# Design review: a minibinder against NADP-dependent hydrogen dehydrogenase

The target was hydrogen dehydrogenase (NADP(+)) from Erysipelotrichaceae, in a sequence that may represent one domain. Its site comprised an exposed β-strand edge, a neighboring helix and nearby loops.

Target sequence: MRDGESDYRVIVGMATCGIAAGARPVLNALVNEAAQGGYSCIIAQTGCIGMCTLEPIVEVFDKDGAKTTYVLVTAEKAIEIMREHVANGKIVEKYTIGTVKKQGDIKWKDYMH

Starting 69-residue minibinder: GPKRKFRIIKEKGGNIYIEIRDKLVEIRFDPEKGSYILEVYYVNKNRTVYVEFYSSDDLWDFLEYLANQ

Here is the predicted structure of the unmutated complex.
């Protein structure tokens, strides 16, 4: 039961075990926005999430355990996700993995072992 | 560029307390999760942000970022 401590968990991840230079600006943007906005969340950086070509990936878990996966996230998109989803409970559908796949924006997969 | 100012304030009970510019950072290791948990208190904003890392290299890179804020 996860009540009252943090409503959201926001995880910045690599799709592979390799280093993606773009993930650092995303983490920094999330932390900086949290410092300014007083969000009820914990922010985490992890390594492998298992989706090699979709990095930077941001996963948002709400208090009910529901997971939303955002892909190809930039620092600017991360701030929008914090303001819409974490602050207001409104999923930013256009950045979700399901929407991005439908639009054909996912090109070549970058596989690491 | 290393304009970082780290000052360890206290080391107690496995926790490290660091002053970085206008931020106070508590670092602890959770052996069950295998992760480092940071409590970053922004003194001038009276606001706390929690950040978790599974790599000490990522933790130190983040501390360097904070030192340059």
């Amino acid at each position: 039961m996860r009540d009252g401590e943090s409503d959201y968990r926001v995880i910045v991840g690599m799709a592979t075990c390799g280093i993606a230079a773009g993930a650092r600006p995303v983490l920094n943007a999330l932390v900086n926005e949290a410092a300014q906005g007083g969000y009820s969340c914990i922010i985490a950086q992890t390594g492998c999430i298992g989706m090699c070509t979709l990095e930077p990936i941001v996963e948002v878990f709400d208090k009910d355990g529901a997971k939303t996966t955002y892909v190809l996230v930039t620092a600017e998109k991360a701030i929008e996700i914090m303001r819409e989803h974490v602050a207001n409970g409104k999923i930013v559908e256009k950045y979700t993995i399901g929407t991005v796949k439908k639009q054909g924006d996912i090109k070549w997969k970058d596989y690491m072992h | 560029g290393p304009k970082r100012k780290f000052r360890i304030i206290k080391e107690k009970g496995g926790n490290i307390y660091i002053e970085i510019r206008d931020k106070l950072v508590e670092i602890r290791f959770d052996p069950e999760k295998g992760s480092y948990i940071l409590e970053v208190y922004y003194v001038n904003k009276n606001r706390t942000v929690y950040v978790e890392f599974y790599s000490s290299d990522d933790l130190w890179d983040f501390l360097e970022y904070l030192a340059n804020q």

All structures and binding outcomes were predictions from modelled interfaces, not measurements. Each design was made from the best one so far, called the template.

## The paired strand and the helix end

Design 1 carried R47Q/E52K. Binder Arg47 had hydrogen-bonded to the backbone of target Ala35 and Gln36, at the end of the helix. Binder Glu52 had paired its backbone with target Ile43 and Gln45 and formed a salt bridge with Arg9. As a result of these mutations, predicted affinity decreased. No reliable complex emerged, though a lysine facing target Arg9 would plausibly be repelled.

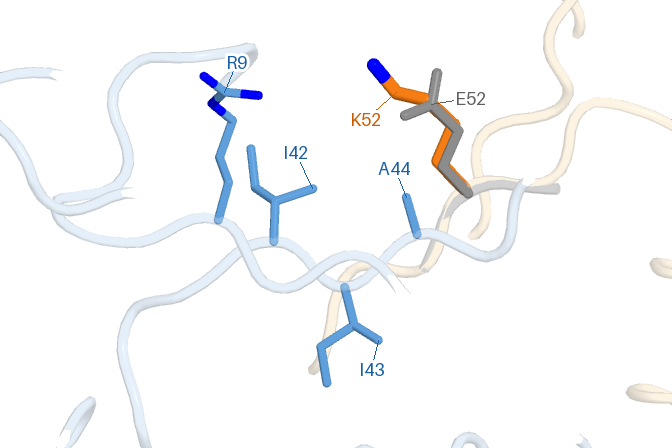
E52K is shown near target Arg9 and Ile43, with the old side chain gray, the new one orange and target residues blue. In every panel, a dashed line is a polar contact in that particular model; some don't hold up in repeat predictions, and the text doesn't count them.

Design 2, R47K/Y50A, changed the same arginine and binder Tyr50, which lay against target Ile42 and paired with Ile43. The predicted effect on binding was a probable wash, so the template stayed. Binder Lys47 touched target Ala35 and Gly37 without the hydrogen bonds, while Ala50 kept both of the tyrosine's contacts, suggesting that the ring was dispensable.

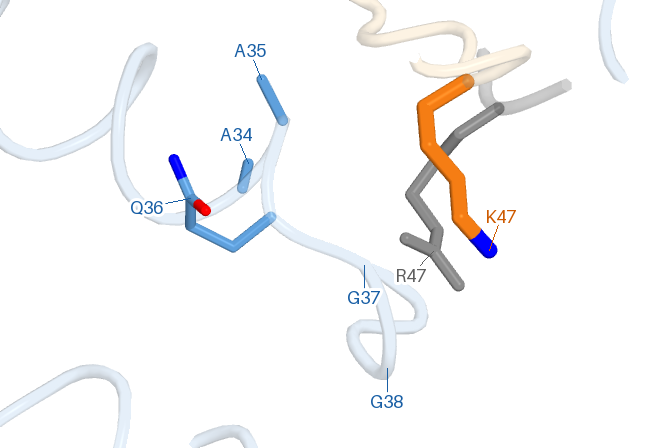
R47K is shown beside target Ala35, Gln36 and Gly37.

Design 3 introduced I37Y/Y54F. Binder Ile37, on a strand, had no steady target contact, and Tyr54, in a loop, rested on target Thr46. With these mutations, the binder ranked above the template in predicted binding and replaced it. Its Tyr37 reached target Arg2 and its Phe54 stayed on Thr46, although its Val51 left target Val31. Either the added reach or the less polar ring could have helped.

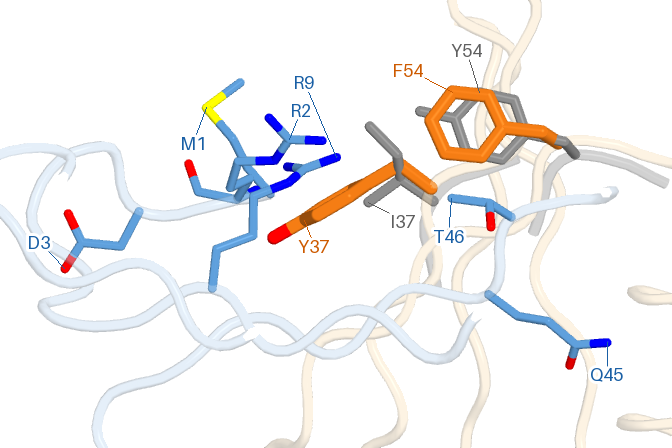
I37Y/Y54F is shown with target Arg2, Gln45 and Thr46.

## Along the target helix

Design 4 was F53I/D61Q. Binder Phe53 had nestled against target Leu27 and Gln45, and Asp61, on the binder helix, had formed a salt bridge with target Arg24. Carrying this pair, the binder was predicted to bind less well than the template. Its Ile53 only grazed those partners, and its Gln61 touched Arg24 without a charge pair. A new bridge from binder Asp58 to Arg24 apparently could not compensate.

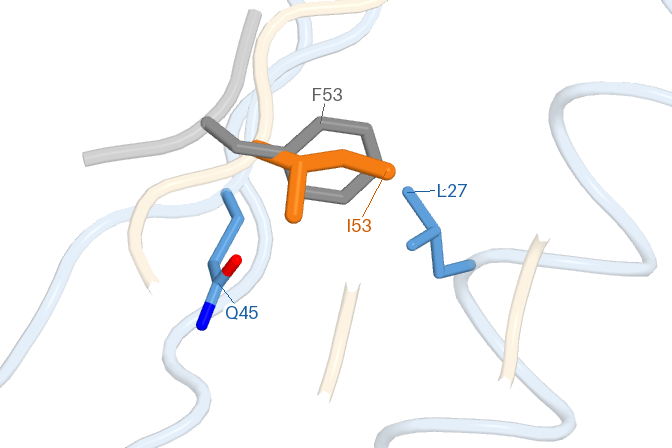
F53I is shown with target Leu27 and Gln45.

Design 5, R47Q/V49G, replaced the binder's arginine at the target helix end and its Val49, a strand residue covering target Ala34 and Ala35. What this produced was much weaker predicted binding, with no dependable placement on the target. Glycine probably removed nonpolar contact and loosened the strand, compounding any cost of losing arginine.

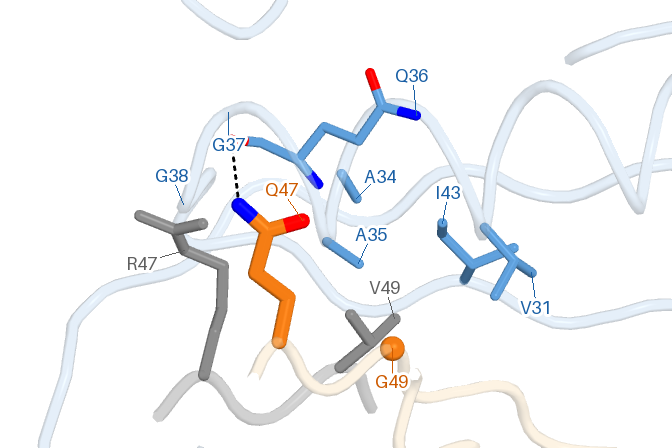
R47Q/V49G is shown near target Ala34, Ala35 and Gln36.

Design 6 combined K45E/R47M/Y65T. Binder Lys45 and Arg47 had both touched target Ala35, while binder Tyr65 lay on target Asn28 and hydrogen-bonded to Asn32. Applied to the template, the mutations strongly disfavored predicted binding, and the new contacts were uncertain. A helix's C-terminal end generally suits positive charge, so the shift toward negative may have hurt, as may the missing ring.

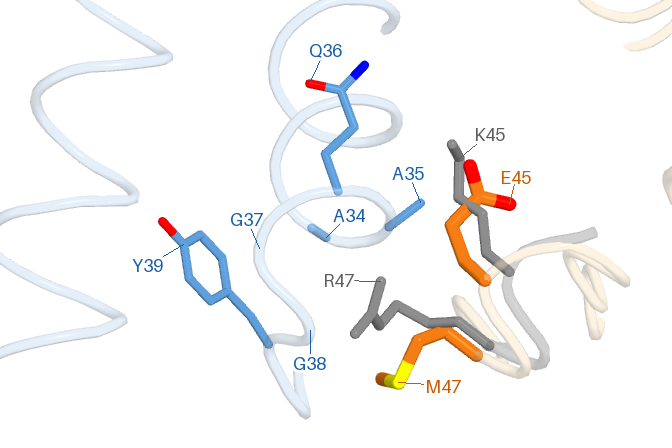
K45E/R47M is shown near target Ala35, Gln36 and Gly38.

Design 7, Y42F/R47E/E52D, altered binder Tyr42 and Arg47, both on target Ala35, and binder Glu52, the partner of target Arg9. As a result, predicted affinity fell sharply, and no convincing complex formed. Glutamate beside the helix's backbone carbonyls was a plausible cause, though the shortened acid and lost hydroxyl could not be excluded.

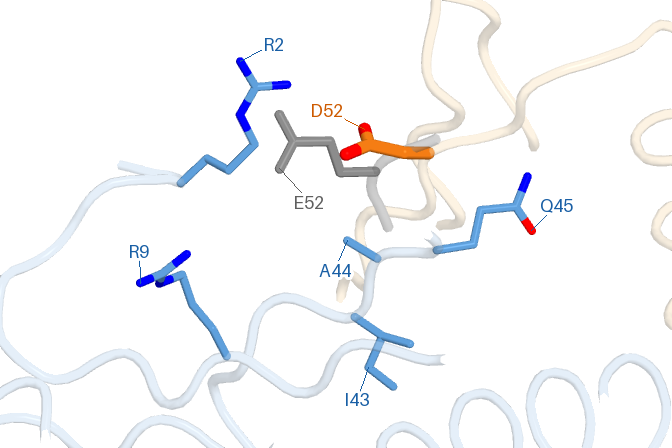
E52D is shown with target Arg9, Ile43 and Gln45.

## The strand edge and the helix face

Design 8 carried Y37I/E39R/E52R. Binder Tyr37 had leaned on target Arg2, binder Glu39 had brushed Met1 and Arg2, and binder Glu52 had bridged to Arg9. The predicted effect on binding was a probable impairment. Binder Arg52 kept the strand pairing but lost the salt bridge, while Ile37 and Arg39 made little or no contact. Added positive charge likely suited this arginine-bearing surface poorly.

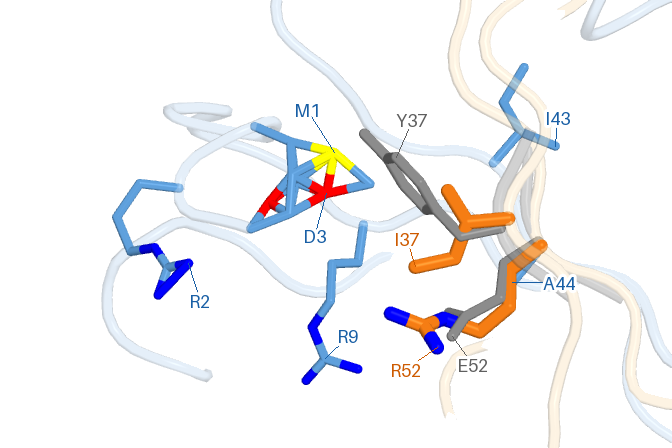
Y37I/E52R is shown near target Arg2, Asp3 and Arg9.

Design 9, F53D/Y65H, changed binder Phe53, on target Leu27 and Gln45, and binder Tyr65, on target Asn28 and Asn32. With these mutations, the binder ranked far below the template in predicted binding and could not be placed reliably. Burying an aspartate against leucine would be costly, although the histidine's share was unknown.

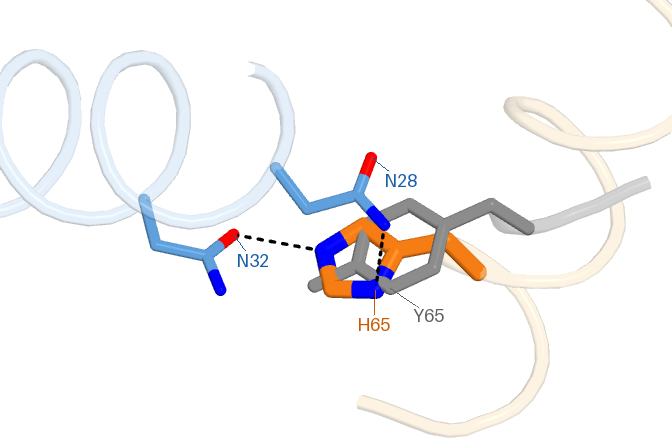
Y65H is shown beside target Asn28 and Asn32.

Design 10 introduced E52Q/D61E/Y65W. The two binder acids had formed salt bridges with target Arg9 and Arg24, respectively, and the tyrosine had met target Asn28 and Asn32. Carrying all three, the binder improved in predicted binding and became the template. Its Gln52 hydrogen-bonded to Arg9, kept the strand pairing and added contact with target Ile42. Its Glu61 retained the Arg24 bridge, and its Trp65 spread across target Asn28, Val31 and Asn32. Broader packing may explain the gain, but no mutation was isolated.

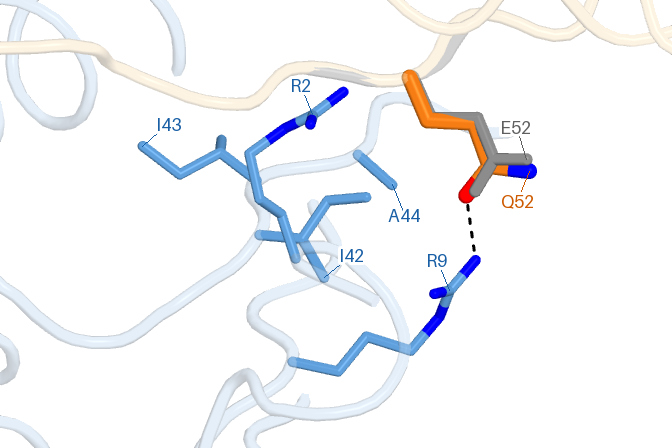
E52Q is shown with target Arg9, Ile42 and Ala44.

## The periphery and the binder's sheet

Design 11, K3P/G34E/S56A, changed binder loop, strand and helix positions that lacked steady target contacts. What it produced was essentially unaltered predicted binding, and it was not carried forward. Binder Glu39 and Tyr50 picked up target Met1, but the new side chains remained unengaged, which probably explained the indifference.

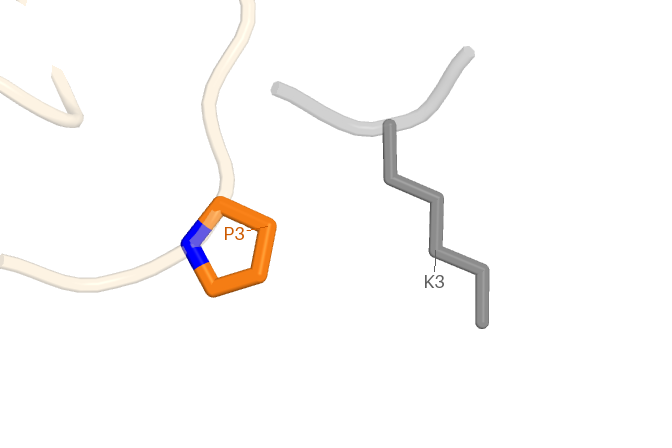
K3P is shown with the old binder laid onto the new pose and no target residue close enough to draw.

Design 12 was E39A/Q52V/F62M. In the template, binder Glu39 formed a salt bridge with target Arg2, binder Gln52 hydrogen-bonded to Arg9, and binder Phe62 rested on Val31. Applied together, the mutations disfavored predicted binding. Binder Met62 reached target Leu27 and Val31, and binder Val52 kept the backbone pairing. However, both polar links vanished, as did the bridge from binder Glu61 to target Arg24, suggesting that the target arginines needed polar partners.

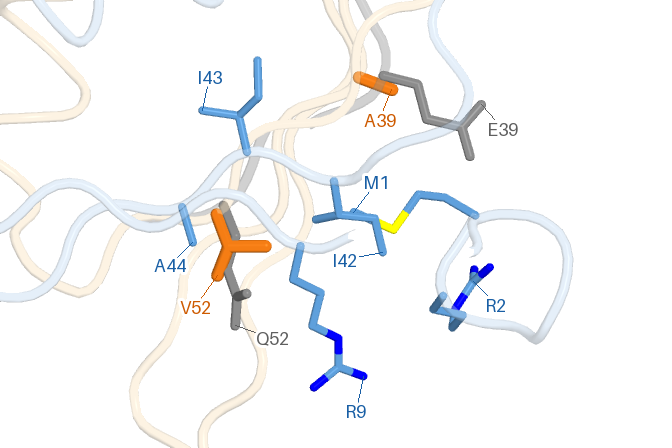
E39A/Q52V is shown near target Arg2, Arg9 and Ile42.

Design 13, E39P/R47T/F53L, replaced the binder's partners for target Arg2, the helix end and the Leu27 and Gln45 patch. As a result, predicted affinity decreased. Binder Pro39 had no steady contact, Thr47 only skimmed the helix end, and Leu53 held target Gln45 but lost Leu27. The smaller side chains seemed to lack reach, and proline may have strained its strand.

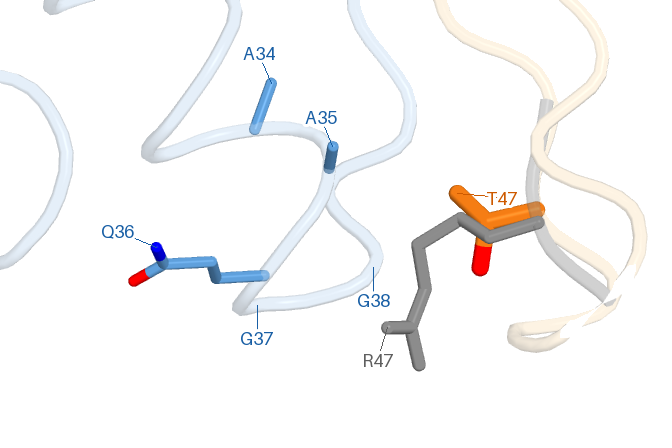
R47T is shown beside target Ala34, Ala35 and Gly38.

## Both ends of the target helix

Design 14 carried R28I/Y42R. Binder Arg28 had no steady target contact, whereas binder Tyr42 lay over target Ala35. The predicted effect on binding was a severe impairment, leaving no trustworthy complex. Arginine may have covered that small nonpolar patch poorly, though contacts could not reveal the other mutation's role.

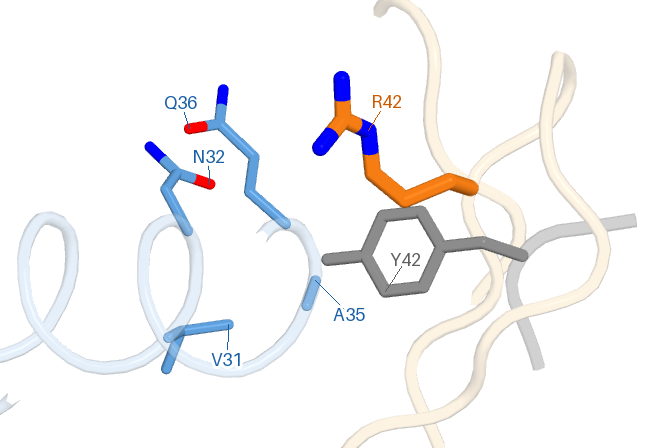
Y42R is shown near target Asn32, Ala35 and Gln36.

Design 15, R47F/F62K, changed binder Arg47, bonded to the target helix end, and binder Phe62, against target Val31. With this pair, the binder ranked far below the template in predicted binding, and its position was unresolved. Both sites looked mismatched, since a phenyl ring cannot donate those hydrogen bonds and lysine would put charge against valine.

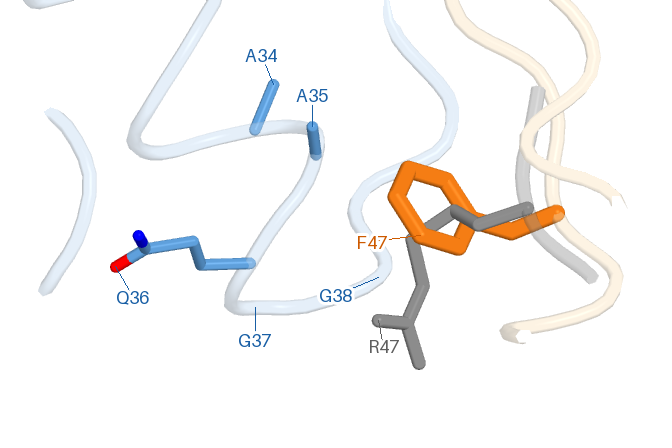
R47F is shown beside target Ala35, Gln36 and Gly37.

Design 16 combined G13N/K45L/D58R. In the binder's loops, Gly13 had no steady contact and Lys45 touched target Ala35; on its helix, Asp58 touched target Gln45. Carrying these mutations, the binder improved in predicted binding and became the template. Its Asn13 remained unengaged, its Leu45 stayed on Ala35, and its Arg58 stretched across target Met14, Ile19 and Gln45. Binder Phe54 and Ser55 also gained backbone hydrogen bonds to Gln45. The added contacts may have outweighed repulsion between binder Arg58 and target Arg24, though the mutations were not separated.

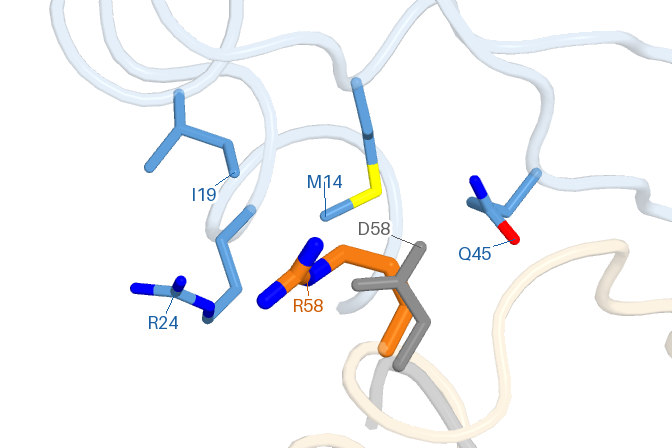
D58R is shown with target Met14, Ile19, Arg24 and Gln45.

## The whole interface

Design 16 was the best overall, with far better predicted binding than the start. It carried G13N/I37Y/K45L/E52Q/Y54F/D58R/D61E/Y65W.

Final sequence: GPKRKFRIIKEKNGNIYIEIRDKLVEIRFDPEKGSYYLEVYYVNLNRTVYVQFFSSDRLWEFLEWLANQ

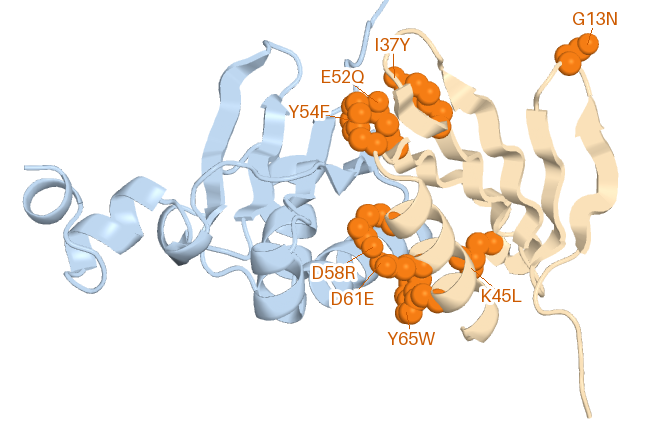
The final complex is shown with the target pale blue, the binder pale orange and side chains that differ from the start as orange spheres.

The predictions favored a binder strand paired with target Ile43 and Gln45 through positions 50 and 52, with glutamine or glutamate at 52 facing target Arg9. At the target helix end, they favored a long, positive side chain at binder position 47, with binder Tyr42 and Val49 covering target Ala35. Along the helix, they preferred aromatic rings at binder positions 53, 62 and 65, and an acid at 61 for target Arg24. Arginine at binder position 58 extended the interface to target Met14 and Ile19.

The changes to avoid, all inferred from combined mutations, were positive charge at binder positions 39, 42 or 52, charge at 53 or 62, smaller side chains at 49 or 53, and neutral or acidic residues at 47.